Scientist: The target is a c-type cytochrome from Rhodanobacteraceae, possibly just one domain: MRFFLTAVFLLATPSFAMAAPATKPARLGLCAACHGETGAAQIPGAPNLAGQKRDYLREALRQYKDGRRKIPVMQAAIGPVSEADLDELATWYSEQTPVKATP

The starting design is a nanobody, numbered sequentially along its chain: QVQLQESGGGLVQPGGSLRLSCTASESMSRFLFMGWYRQISGKERELVARIFNAAKLRDYSDSVKGRFTITRDNTKNTVYLQMNSLKRGDTAVYYCNALSRYGRSAGEIWGQGTQVTVSS

Co-folded model of the target and the binder:
């Protein structure tokens, strides 16, 4: 029964260990100018986005598009962006490592 | 303090073309985007086209896609709107617009507007 050790090694799957890195959204540069590519904000007044829940980010973006959130710079930036592109951006930022708290 | 100067508006027949120009009094590297809004009589201002400084992104309203082209010349601090296949519904005051790169301290800057009239 020397062959039972070979069956155990089949459980050490050879090639699914790492998912490919997430592809950067095509419109990421729109957001990154203020919020950073990874969601660490680059300017005063812009919140960090890194690691925020995807569904929260999606709803916040929808509220800017439909006017329920009234921040002129955000409304101007994302107003003409498609829902599909916004969903991709929300997913990207939700997958980034949260920024450490500043004391 | 930053000024935007538009030019190139006028009268044109349906199917004709115009090119609008907008020159900024400062380097365009200071803006998140520059572009054009229009106000059709009796309506609110709406985006026509914009070009982002930090990315190769251009946004167009659906009503102008394939007919209008926005371009940028950084050496002249100028953004152009090439308007082709003009329709009567394109009649509006066209405003140049720029947005500062700063978040809650962001400043929108508006030009005086230039009239575009498409008349048959």
């Amino acid at each position: 029964m020397r062959f039972f050790l070979t069956a155990v090694f089949l459980l050490a799957t050879p090639s699914f260990a790492m998912a490919a890195p997430a592809t950067k959204p095509a419109r990421l540069g729109l957001c990154a100018a203020c919020h950073g590519e990874t969601g660490a904000a680059q300017i005063p007044g812009a919140p960090n986005l890194a690691g925020q829940k995807r569904d929260y980010l999606r709803e916040a973006l929808r509220q800017y598009k439909d006017g329920r959130r009234k921040i002129p710079v955000m409304q101007a930036a994302i107003g003409p962006v498609s829902e599909a592109d916004l969903d991709e951006l929300a997913t990207w930022y939700s997958e980034q490592t949260p920024v450490k708290a500043t004391p | 303090q930053v000024q935007l100067q538009e030019s190139g508006g006028g009268l044109v027949q349906p199917g004709g073309s115009l090119r609008l120009s907008c020159t900024a009094s400062e380097s365009m590297s200071r803006f998140l985007f520059m572009g054009w809004y229009r106000q059709i009589s009796g309506k609110e201002r709406e985006l026509v086209a914009r070009i982002f400084n930090a990315a190769k992104l251009r946004d167009y309203s659906d009503s102008v896609k394939g007919r209008f082209t926005i371009t940028r010349d950084n050496t002249k601090n100028t953004v152009y709107l090439q308007m082709n296949s003009l329709k009567r519904g394109d009649t509006a005051v066209y405003y140049c617009n720029a947005l500062s790169r700063y978040g809650r301290s962001a400043g929108e800057i508006w030009g005086q507007g230039t009239q575009v009239t498409v008349s048959s």

How does it sit?

Colleague: It has no reliable placement on the target, so none of its residues has a known partner. All structures and binding effects here are computed, not measured.

Scientist: What about the nanobody mutations L99Q and R104G, in CDR3?

Colleague: That variant ranks worse. It remains unplaced, so contacts offer no explanation.

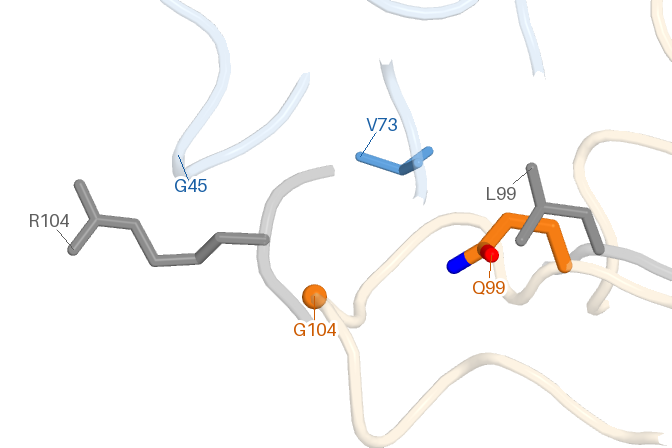
L99Q and R104G near target G45 and V73, with old side chains gray, new ones orange and target residues blue. Dashes in these pictures mark polar contacts in a single prediction; some don't hold up in repeat predictions, and the text doesn't count them.

Scientist: And L57I in CDR2, with S100Y and S105G in CDR3?

Colleague: Together they are expected to hurt. No clear pose emerges, and the blame can't be divided.

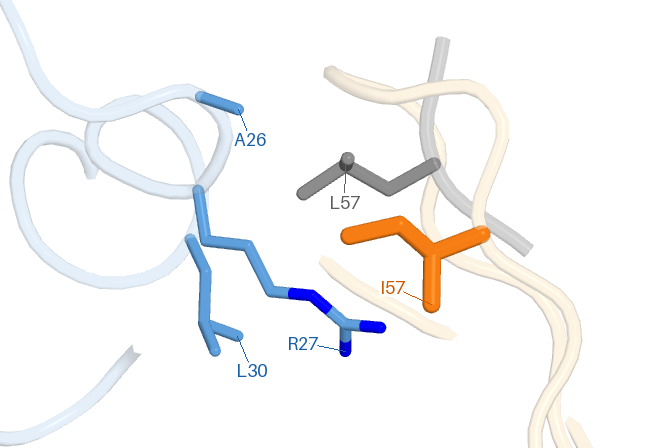
L57I with target A26, R27 and L30.

Scientist: Suppose aromatics go into CDR2 and CDR3, as R50W and G103F?

Colleague: This also ranks below the start, and the extra bulk finds no dependable partner.

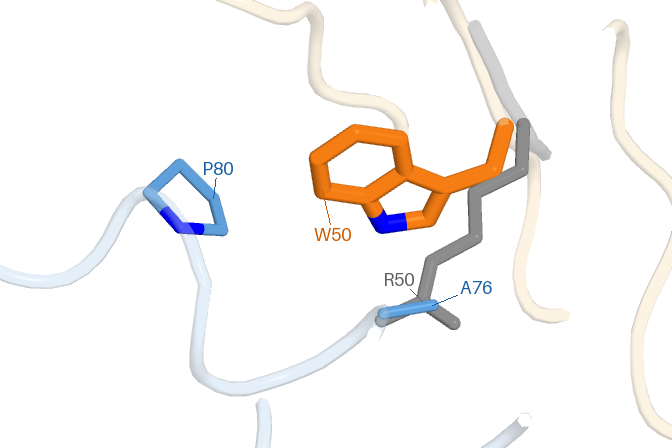
R50W with target A76 and P80.

Scientist: What of L32F in CDR1, with R104A?

Colleague: The ranking hardly moves, and the placement stays uncertain. Neither mutation is kept.

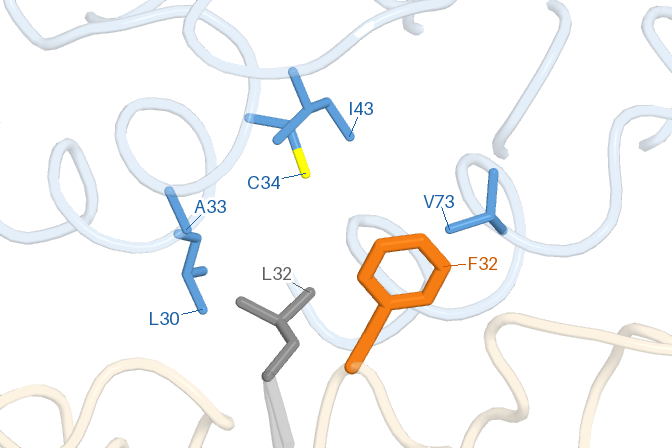
L32F with target L30, A33, C34, I43 and V73.

Scientist: R50L and D59F replace two CDR2 charges. What happens?

Colleague: The variant is about level with the start. Both new side chains rest against target A76, but that small nonpolar contact apparently adds little, and they aren't retained.

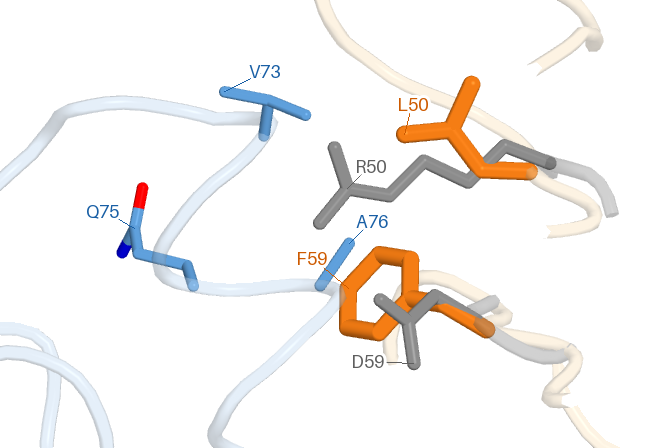
R50L and D59F with target V73, Q75 and A76.

Scientist: How about K56D in CDR2, with Y102G and G103R in CDR3?

Colleague: They make no real difference, and the pose is unresolved. The start remains the current lead.

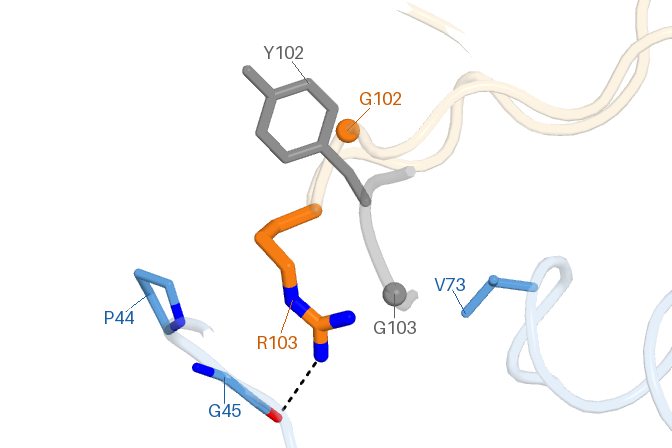
G103R and Y102G with target P44, G45 and V73.

Scientist: And F52W in CDR2, with L99R and Y102D?

Colleague: That combination is expected to hurt. There is no trustworthy interface to say why.

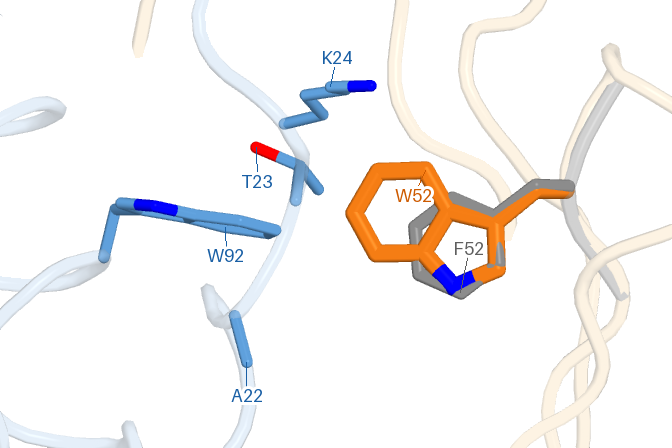
F52W with target A22, T23, K24 and W92.

Scientist: What do R50Y, D59K and L99Q do together?

Colleague: They rank worse, again without a settled position.

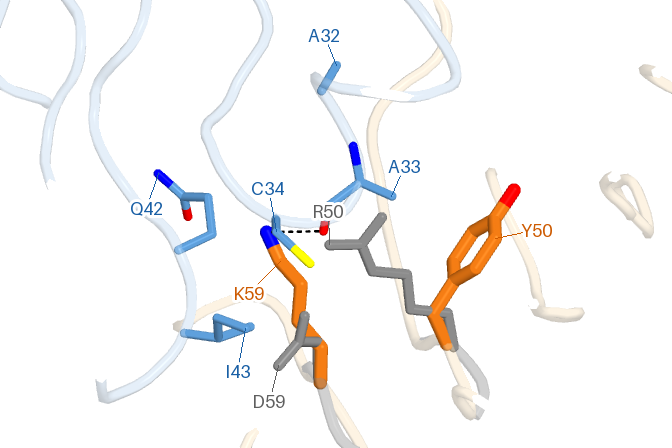
R50Y and D59K with target A32, A33, C34, Q42 and I43.

Scientist: What if L32F is paired with R50N?

Colleague: The pair ranks worse and stays unplaced. L32F with R104A is neutral, which casts some suspicion on R50N, but nothing isolates it.

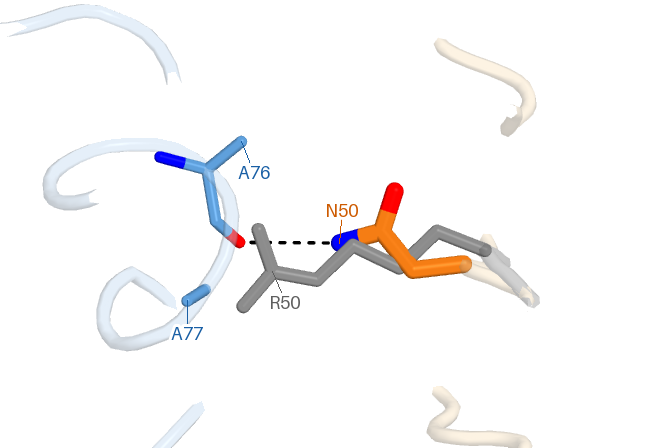
R50N with target A76 and A77.

Scientist: How do F52E, R101I and R104S fare?

Colleague: From a start with no defined contacts, they rank far better and become the current lead. The nanobody now has a clear pose. Its E52 forms a salt bridge with target R27 and lies against L30, both helical residues. I101 meets target A33 and C34, and S104 touches P44 in a loop. An acid facing an arginine plausibly fixes the orientation, and shedding two CDR3 arginines may suit the largely nonpolar surface beside it. The three share the credit.

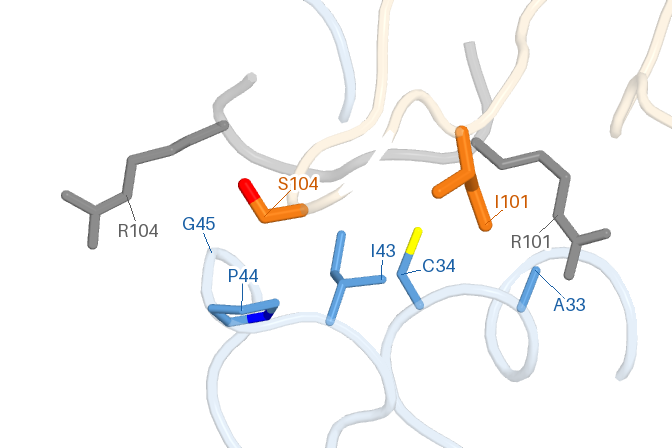
R101I and R104S with target A33, C34, I43, P44 and G45.

Scientist: On that lead, what about L99S and E108Q in CDR3?

Colleague: L99 sits against target V73, and E108 against A76. The variant ranks worse. S99 only grazes V73, Q108 merely brushes P72, V73 and A76, and the nanobody's L32 loses target A33. Serine is probably too small and polar to replace leucine on this helix, though the mutations aren't separated.

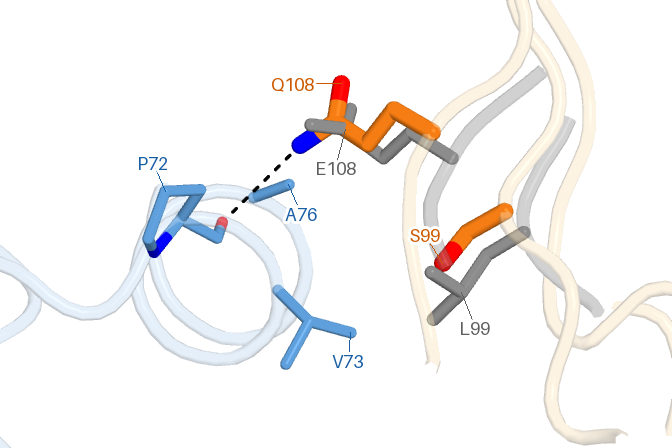
E108Q and L99S with target P72, V73 and A76.

Scientist: And L57I with E108L?

Colleague: L57 leans on target R27, while E108 touches A76. These mutations are expected to help, and both join the current lead. I57 still meets R27, and L108 spreads across P72, V73 and A76, although the nanobody's A54 loses target G29. Leucine covering a nonpolar patch is the likelier reason, but isoleucine may contribute.

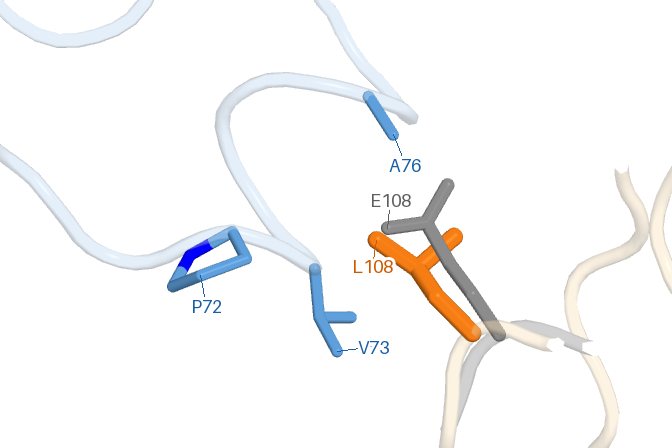
E108L with target P72, V73 and A76.

Scientist: What happens with Y102G and A106P in CDR3?

Colleague: Y102 has no lasting partner, and A106 touches target V73. The ranking is essentially unchanged, so the lead stands. Neither new residue holds a contact, I101 loses target C34, and S104 loses P44. The contacts don't explain why those losses cost so little.

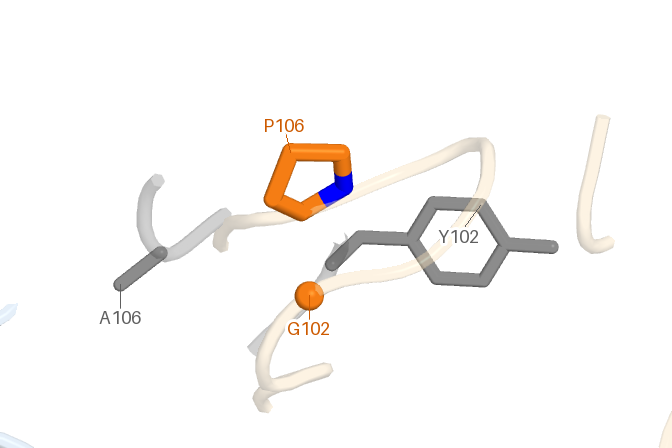
A106P and Y102G, with no target residue close enough to draw.

Scientist: What about I57V and D59N in CDR2?

Colleague: I57 rests on target R27. D59 makes a salt bridge with that arginine and touches P80. The variant ranks worse. V57 still reaches R27, while N59 hydrogen-bonds to R27 and the backbone of P80, which it still lies against. Neutral hydrogen bonds probably don't replace the charge pair, though the smaller valine could matter too.

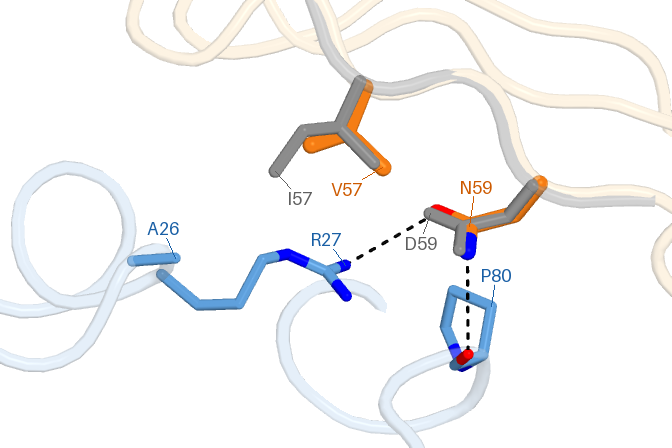
D59N and I57V with target A26, R27 and P80.

Scientist: And A106V with G107R in CDR3?

Colleague: A106 contacts target V73, which G107 only skims. This ranks better and becomes the current lead. V106 touches both I43 and V73, whereas R107 has no persistent partner. The larger valine plausibly fills space between those hydrophobic residues, even though I101 loses target C34 and L108 loses V73. An indirect contribution from the arginine can't be excluded.

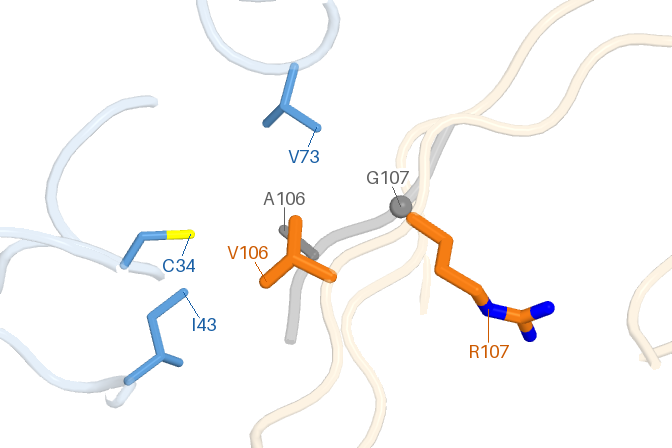
A106V and G107R with target C34, I43 and V73.

Scientist: D59E keeps the charge and L108V stays hydrophobic. How does that pair do?

Colleague: D59 pairs with target R27 and touches P80, while L108 covers P72 and A76. The variant ranks far worse. E59 keeps the salt bridge but gives up P80, V108 meets only V73, and the nanobody's R50 loses target L30. Length seems to matter as well as chemistry, with glutamate perhaps too long or valine too short.

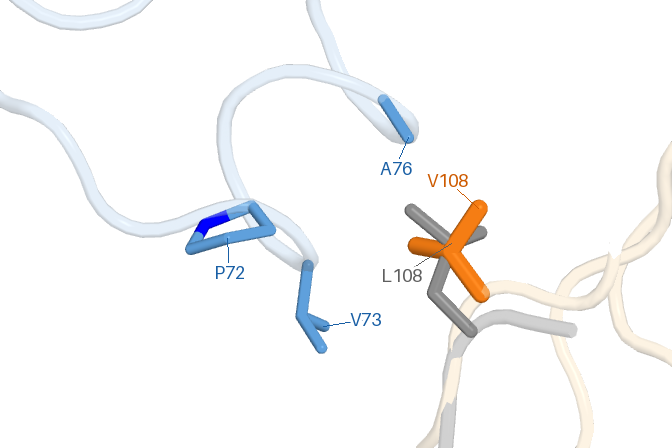
L108V with target P72, V73 and A76.

Scientist: What about E52D with L108D?

Colleague: E52 has its salt bridge to target R27 and its contact with L30, and L108 lies over P72 and A76. These mutations are expected to hurt badly. The nanobody no longer has a reliable pose. The shorter acid may struggle to reach R27, and aspartate at 108 would trade nonpolar coverage for a short, charged side chain. Either could be responsible.

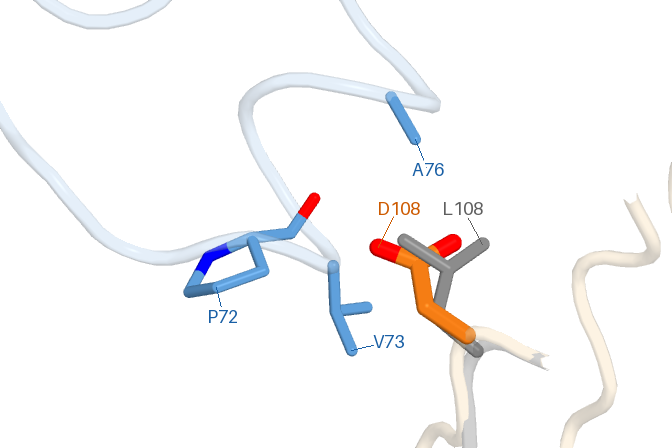
L108D, laid onto the lead's pose, with target P72, V73 and A76.

Scientist: Which design comes out best overall?

Colleague: The one carrying F52E, L57I, R101I, R104S, A106V, G107R and E108L. It ranks far better than the start, with a confidently predicted interface: QVQLQESGGGLVQPGGSLRLSCTASESMSRFLFMGWYRQISGKERELVARIENAAKIRDYSDSVKGRFTITRDNTKNTVYLQMNSLKRGDTAVYYCNALSIYGSSVRLIWGQGTQVTVSS

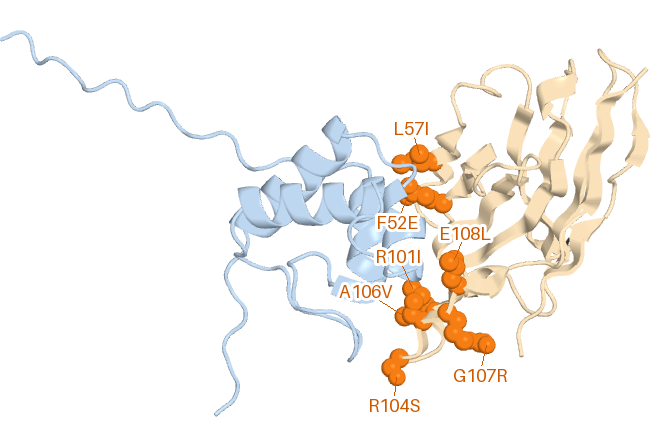
The final complex, with the target pale blue, the nanobody pale orange and side chains that differ from the start as orange spheres.

Scientist: So what does this target want from a binder?

Colleague: The predictions favor acids around target R27, with nonpolar side chains covering the neighboring helices and loops. On the nanobody, that means glutamate at 52 and aspartate at 59, both paired with R27, and isoleucine at 57 against A26 and R27. Although the nanobody's R50 sits near that like charge, it hydrogen-bonds to the backbone of target A76 and A77 and touches L30 and P80. Its replacements, all made before a pose is established, bring no gain.

For the nonpolar surface, the nanobody's L32 covers target L30 and A33, F33 covers L30, A76 and A77, and framework L47 meets P80. In CDR3, the predictions favor leucine at 99 on V73, valine at 106 against I43 and V73, and leucine at 108 over P72 and A76, with a small serine at 104 beside P44.

They disfavor variants that neutralize 59, alter the length of either acid, put polar residues at 99, or shorten 108. Since those mutations all come in combinations, each individual preference remains an inference.